The binder covered a patch of helices and loops on a rhodanese domain-containing protein from a Hyphomicrobiaceae bacterium, where nonpolar side chains lay beside charged groups and exposed backbone.

Target sequence: MSTTAQIPDRVHPQEAHKLMQDAGLVLIDIRTEGEWMRSGIAEGAITLTAAGPEFVEHVLELLGNDKTKPFALICASGNRSAHVQRFMQAHGFTQAVNVVEGMTGGFGAGPGWILRGLPTVPYHHRRTG

Starting minibinder, 87 residues: HKRFILRFEFSDKKGNPSAFLELTFDLKGNPVRAEQFLSDPKGIIENKDYEFEASEAKEKSDKIIKEGIKKAEKLGLKEIKEIEKEV

In silico complex, binder last:
């Protein structure tokens, strides 16, 4: 008998980080490229700007075509990612999670991933090699 | 350091939140940041975060407000609240 434990609807950056390490939680940074260049990205995150009609399809592909697979969304403050979370849930993604506070926080949003000291990497559009 | 926020929220005809436009101003009233999100059932149309340079702040923020509201109205979205607060 399979068990299906629901991931919380909202998580703080530290919990998202722990779930990535312990459970392989997919983390998607939905910000713009300029934002990634300015701040870096969370280590292990996938960069995919939430834009255009194909965003849902791209997320589905990242999840191995399984809308029930848990994933987390992060933006700068948690504001845009909360809206994207609801948008994805309306498209059948039952385990979309919002990372509150985002990467950089903001007025009233809290410190965010970066000020909480969680690991980041520079944004790479360079080839790895 | 005190700022204030002006936020416009929009919903679709069923009452689902579908867009927001949020501007942050310094104590002198100069816009310093804007966040925008706009979607319809088919996709995400706007996803932007701007930090304004002083030389462009007023003109660009006025344009963002005007065009953001116009785009929401063209999609048939209704403004459901406007919030101004200090943070």
């Amino acid at each position: 008998m399979s068990t299906t434990a629901q991931i919380p609807d909202r998580v703080h950056p530290q919990e998202a980080h722990k779930l990535m390490q312990d459970a392989g939680l997919v983390l998607i940074d939905i910000r713009t490229e300029g934002e990634w260049m300015r701040s870096g990205i969370a280590e292990g995150a996938i960069t995919l700007t939430a834009a255009g009609p194909e965003f849902v399809e791209h997320v589905l592909e990242l999840l191995g075509n399984d809308k029930t697979k848990p994933f987390a969304l992060i933006c700068a403050s948690g504001n845009r990612s909360a809206h994207v979370q609801r948008f994805m849930q309306a498209h059948g993604f039952t385990q979309a999670v919002n990372v509150v506070e985002g990467m950089t926080g903001g007025f009233g949003a809290g410190p965010g991933w970066i000020l909480r000291g969680l690991p980041t990497v520079p944004y790479h559009h360079r080839r790895t090699g | 350091h005190k700022r204030f926020i002006l936020r416009f929220e929009f919903s679709d005809k069923k009452g689902n939140p579908s867009a927001f436009l949020e501007l942050t101003f310094d104590l002198k009233g100069n816009p310093v940041r804007a966040e925008q999100f706009l979607s319809d059932p088919k996709g995400i149309i706007e996803n932007k975060d701007y930090e304004f340079e002083a030389s462009e702040a007023k003109e660009k923020s006025d344009k963002i407000i005007k065009e953001g509201i116009k785009k929401a109205e063209k999609l048939g979205l209704k403004e459901i609240k406007e919030i101004e607060k200090e943070v």

One target helix supplied Asn79, Arg80, His83, Val84, Phe87 and His91. Ala50, Ala51 and Phe55 joined Val84 and Phe87 in a hydrophobic surface, while Glu35, Arg38 and the loop residue Phe107 extended the site. Structures and outcomes here were computed, so every effect on binding is a presumably sensible prediction rather than a measurement.

## Trial 1: F37H

F37H ranked far lower than the starting design, the first baseline. On binder strand 3, Phe37 had rested against target His83 and Val84; with histidine, no reliable binding arrangement was predicted. The smaller, more polar ring probably suited the valine's hydrocarbon surface poorly.

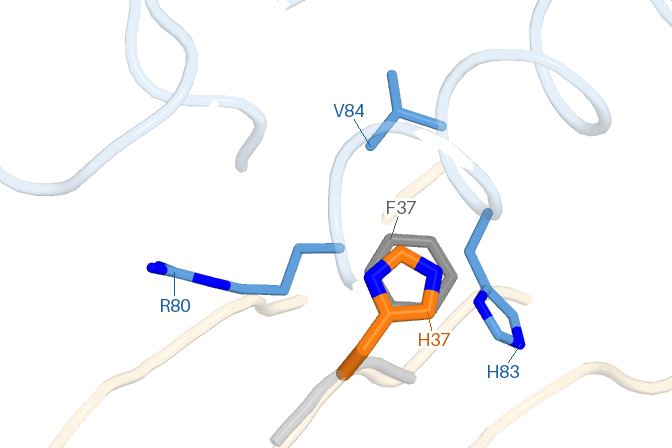
F37H laid onto the earlier design's pose, with the old side chain gray, the new one orange and target Arg80, His83 and Val84 blue. Only one of the repeated predictions is pictured each time, with dashes for its possible hydrogen bonds; the text follows the consensus of the predictions, so the two can differ.

## Trial 2: D40L

D40L ranked about level with the baseline and was not kept. Aspartate and leucine alike only grazed target Phe87 from strand 3, which may explain why the chemistry mattered little. Binder Phe37 gained contact with target Arg80, to no evident benefit.

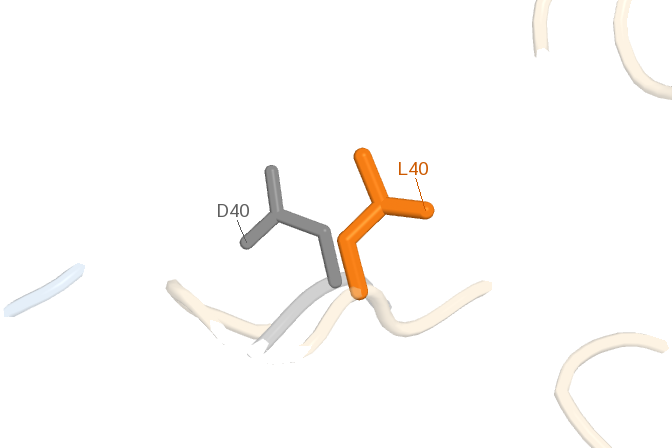
D40L, with no target residue near enough to draw.

## Trial 3: E9Q+N47M

With E9Q+N47M, the design ranked far lower and could not be placed confidently. Binder Asn47, on strand 4, had hydrogen-bonded to target Arg80 and the backbone of Ile30 and Ala50, whereas Glu9, on strand 1, had merely brushed target His83. Methionine cannot reproduce an amide's bonding, making it the likelier cause, though neither swap was tested alone.

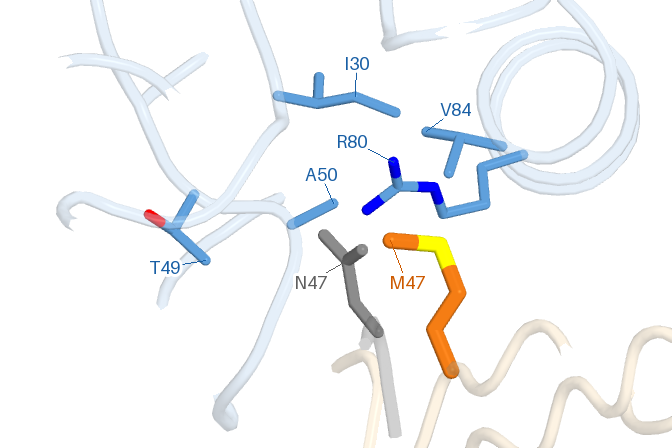
N47M beside target Ile30, Thr49, Ala50, Arg80 and Val84.

## Trial 4: F20I+S39W

F20I+S39W ranked lower, and its position on the target was uncertain. Binder Phe20, on strand 2, had lain against target Asn79, Arg80 and His83, and Ser39, on strand 3, against target Phe87. Isoleucine may have covered the helix less well than a flat ring, or tryptophan may have crowded the serine's space.

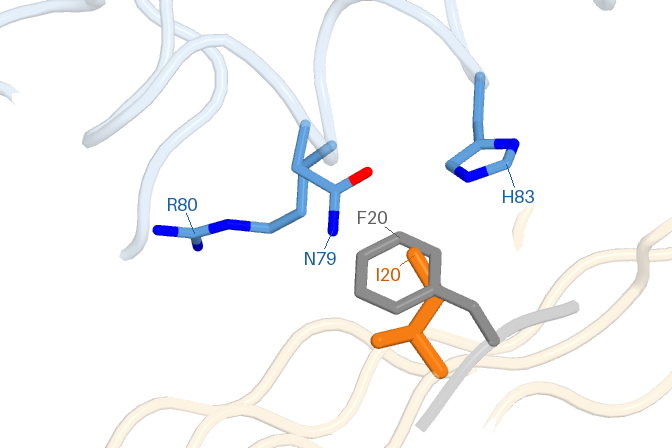
F20I with target Asn79, Arg80 and His83.

## Trial 5: R7A+F20V

The pair R7A+F20V ranked far lower, yielding no dependable complex. Alanine removed the group through which binder Arg7, on strand 1, had hydrogen-bonded to target Asn79, and valine offered the helix much less surface than Phe20. Both losses of that ring fared badly, suggesting that it mattered, but each came with another swap.

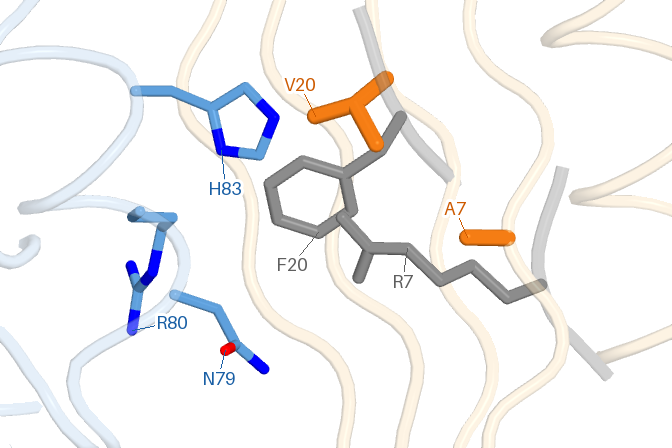
R7A+F20V near target Asn79, Arg80 and His83.

## Trial 6: N47D+K48L

N47D+K48L ranked far lower, with no trustworthy pose. Binder Lys48, on strand 4, had made only glancing contact with target Arg80. Aspartate kept Asn47's shape but lacked its hydrogen-bond donor, so it plausibly set a negative charge against target backbone oxygens. A contribution from the leucine could not be excluded.

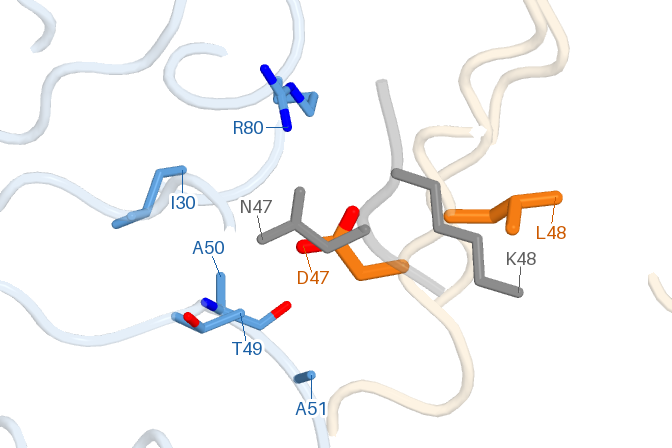
N47D+K48L with target Ile30, Thr49, Ala50, Ala51 and Arg80.

## Trial 7: E35D

The swap E35D ranked far lower. Binder Glu35, on strand 3, had formed a hydrogen bond with target Ser77 and a salt bridge with Arg80; the variant had no convincing placement. Aspartate carries the same charge on a shorter arm, so the carboxylate's position probably mattered.

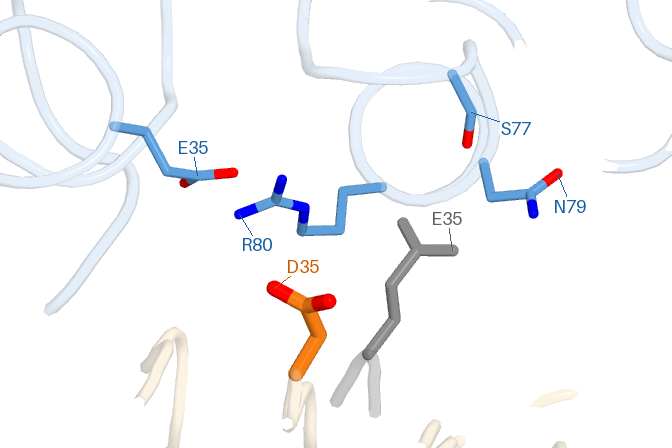
Binder E35D with the target's Glu35, Ser77, Asn79 and Arg80.

## Trial 8: E35A

E35A ranked lower and also left the pose unresolved. Alanine could make neither of glutamate's bonds to target Ser77 and Arg80. The setback was milder than with aspartate, perhaps because a misplaced charge cost more than an absent one.

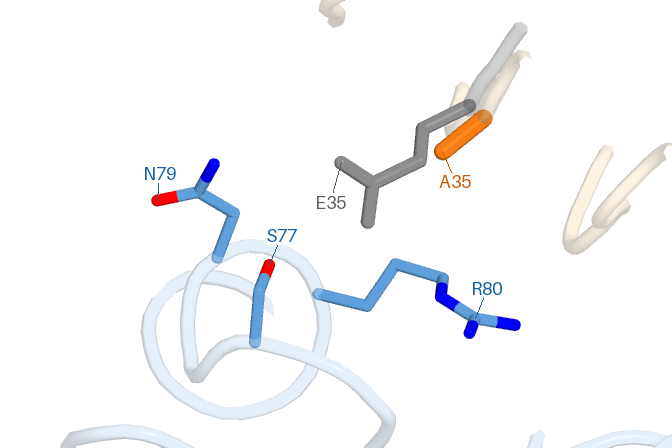
E35A beside target Ser77, Asn79 and Arg80.

## Trial 9: D49E

D49E ranked higher and became the baseline. On binder strand 4, Asp49 had leaned on target Arg80 and formed a salt bridge with it; Glu49 paired with target Arg38 instead. Both acids lay against the like-charged target Glu35. The extra methylene apparently let the carboxylate reach an arginine of its own, rather than share Arg80 with binder Glu35.

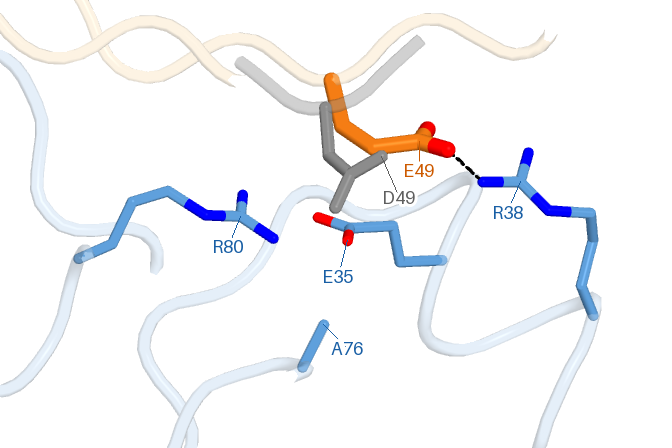
D49E among target Glu35, Arg38, Ala76 and Arg80.

## Trial 10: P41K+E49G

Against the new baseline, P41K+E49G ranked lower. Glycine gave up the salt bridge to target Arg38. In a binder loop, Pro41's backbone hydrogen bond to target His91 gave way to faint lysine contacts with Phe87 and His91. Either loss could have mattered, and new hydrogen bonds from binder Arg33 to target Thr104 and the Gly105 backbone did not compensate.

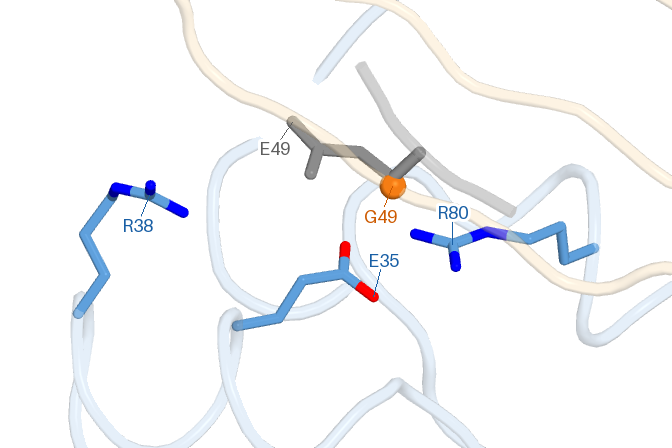
E49G with target Glu35, Arg38 and Arg80.

## Trial 11: I5A+E49D

I5A+E49D ranked lower. Binder Ile5, on strand 1, had sat against target Phe107, a contact alanine did not maintain. Asp49 turned back from target Arg38 to Arg80. That reversal undid the gain of trial 9, so the separate cost of trimming Ile5 remained unclear.

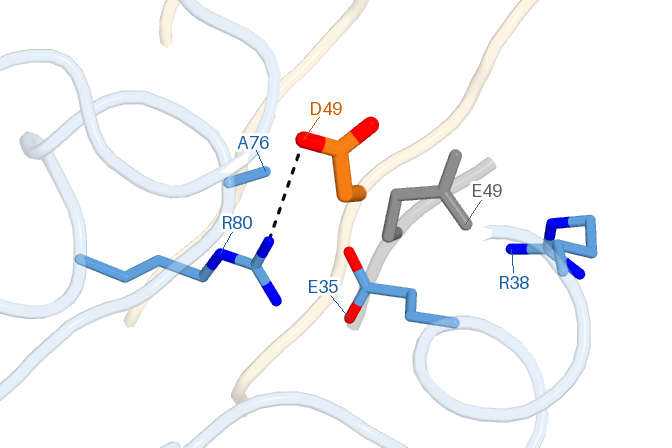
E49D among target Glu35, Arg38, Ala76 and Arg80.

## Trial 12: P17F+E49K

The design carrying P17F+E49K ranked far lower and lacked a credible pose. Lysine put a positive charge where binder Glu49 had paired with target Arg38, probably inviting repulsion. Binder Pro17 had scarcely met target His83, but replacing a rigid proline could also have disturbed its loop.

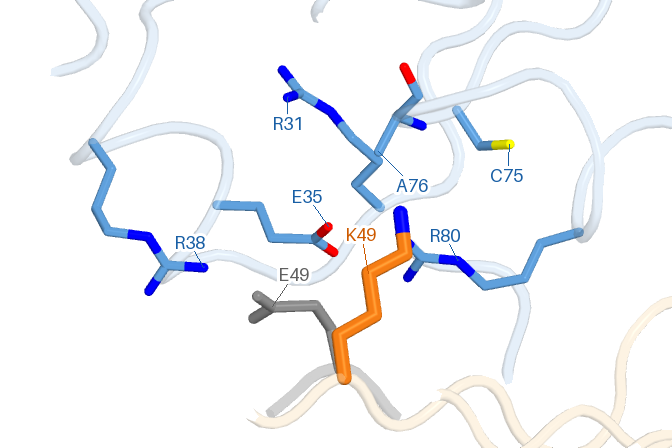
E49K laid onto the earlier design's pose, with target residues including Glu35, Arg38 and Arg80.

## Trial 13: F4W+E22L

F4W+E22L ranked lower. Neither ring at binder position 4, on strand 1, engaged the target consistently. On strand 2, Glu22 had hydrogen-bonded to target Asn79, which leucine only skimmed, and a bond the baseline made from binder Glu35 to Asn79 vanished too. Depriving that amide of polar partners was a plausible cause, though not an isolated one.

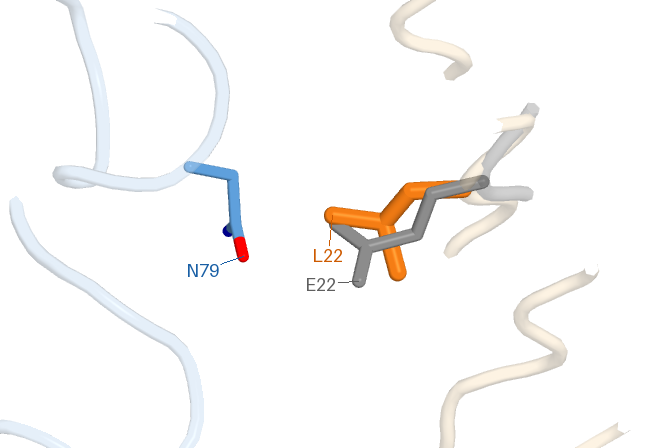
E22L next to target Asn79.

## Trial 14: R7E+E79L

R7E+E79L ranked higher, and both swaps were carried forward. In the baseline, binder Arg7 only brushed target Asn79 and His83; Glu7 hydrogen-bonded to Asn79, and neighbouring binder Glu9 gained a bond to His83. Position 79 on binder strand 5 had no lasting target contact either way. Better polar pairing along strand 1 may have outweighed lost packing on target Phe87 and Phe107, but the credit belonged to the pair.

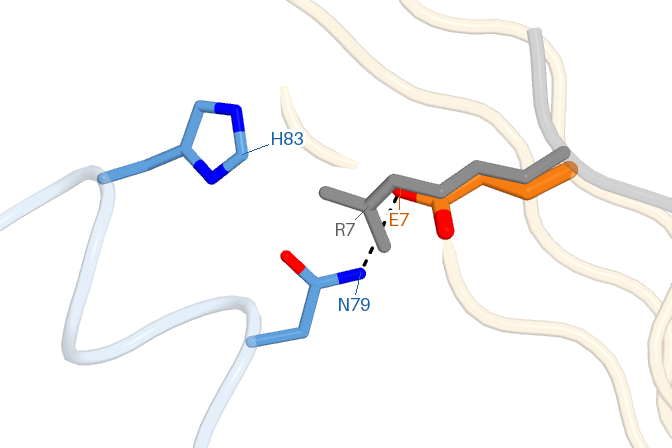
R7E with target Asn79 and His83.

## Trial 15: N47Y

On its own, N47Y ranked far lower. Tyrosine lay against target Thr32 and Arg80 and still hydrogen-bonded to Arg80, but lost asparagine's bonds to the Ile30 and Ala50 backbone. The binder shifted, and its Glu7 and Phe20 lost their hold on target Asn79. Together with the methionine and aspartate variants, this suggested a site fitted to a small amide.

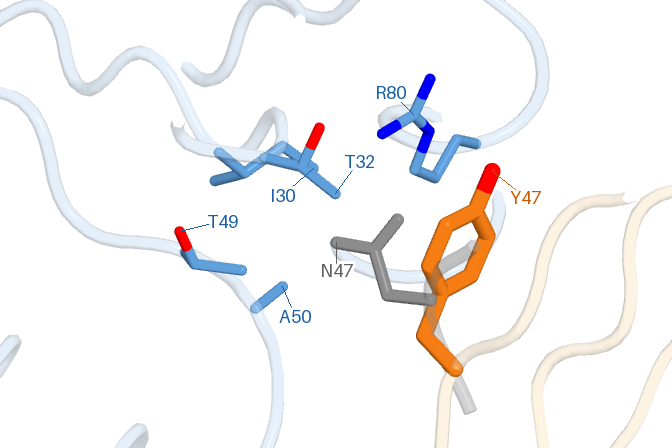
N47Y among target Ile30, Thr32, Thr49, Ala50 and Arg80.

## Trial 16: E35N+P41D

E35N+P41D left the ranking essentially unchanged, and the baseline stood. Binder Asn35 hydrogen-bonded to target Asn79 in place of glutamate's bridge to Arg80, while Asp41 lost proline's link to target His91. The pose moved, and binder Glu7 and Glu9 traded their hydrogen bonds for salt bridges with target Arg86, possibly balancing the losses.

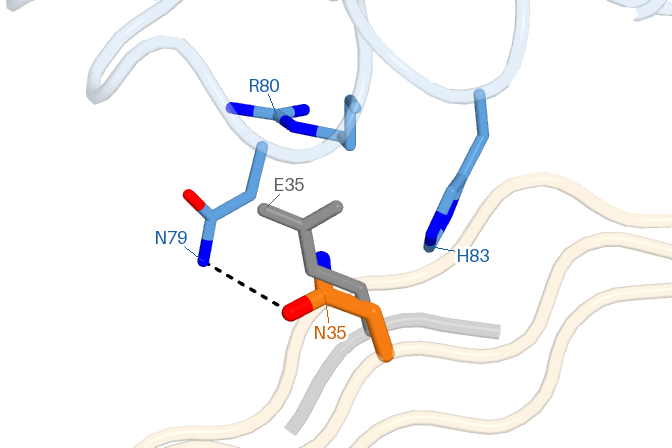
E35N, with the old binder laid onto the new pose beside target Asn79, Arg80 and His83.

## Trial 17: L21I+I83E

L21I+I83E ranked higher and was kept. Neither binder position, on strands 2 and 5 respectively, held steady contact with the target before or after, and binder Phe37 lost its packing against target Arg80. The contacts did not explain the gain.

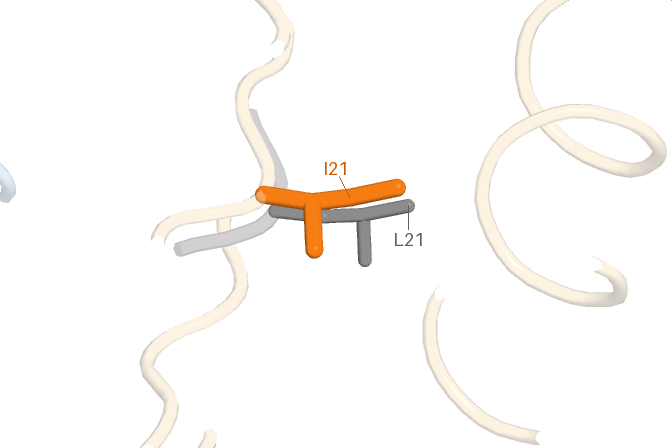
L21I, with no target residue close enough to show.

## The resulting design

The best design combined D49E, R7E+E79L and L21I+I83E. It ranked far higher than the start, with a confidently predicted interface.

Final sequence: HKRFILEFEFSDKKGNPSAFIELTFDLKGNPVRAEQFLSDPKGIIENKEYEFEASEAKEKSDKIIKEGIKKAEKLGLKLIKEEEKEV

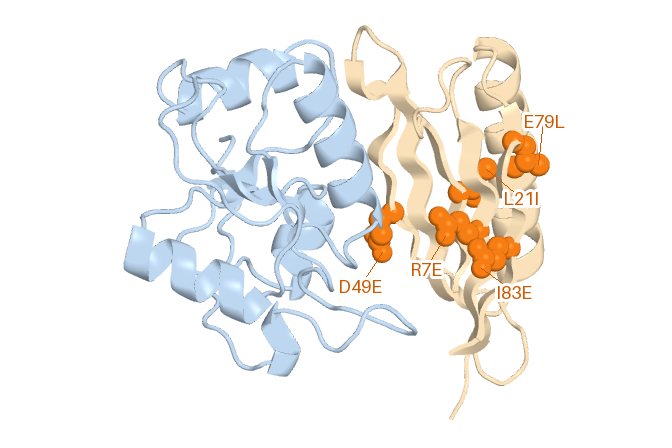
The whole final complex, with the target pale blue, the binder pale orange and side chains that differ from the start as orange spheres.

## What the predictions favored

The predictions favored asparagine at binder position 47, bonding to the target's loop backbone and Arg80, and phenylalanine against the helix at 37 and, less certainly, 20. Glutamate suited positions 35 and 49, reaching target Arg80 and Arg38, although asparagine at 35 was tolerated alongside P41D in a shifted pose. Binder glutamates at 7, 9 and 22 supplied partners for target Asn79 and His83.

Other modelled contacts were never tested alone. Binder Ile44 covered the hydrophobic surface and paired its backbone with that of target Gly52. Binder Arg3, Ile5 and Val87 met target Phe107, the Pro41 backbone bonded to target His91, and Arg33 and Glu51 bridged to target Glu35 and Arg38, respectively.

The changes to avoid were replacing the amide at binder position 47, putting histidine at 37, and shortening the acids at 35 or 49 to aspartate or trimming 35 to alanine. Paired swaps also argued against small branched residues at 20, leucine at 22, and glycine or a positive charge at 49.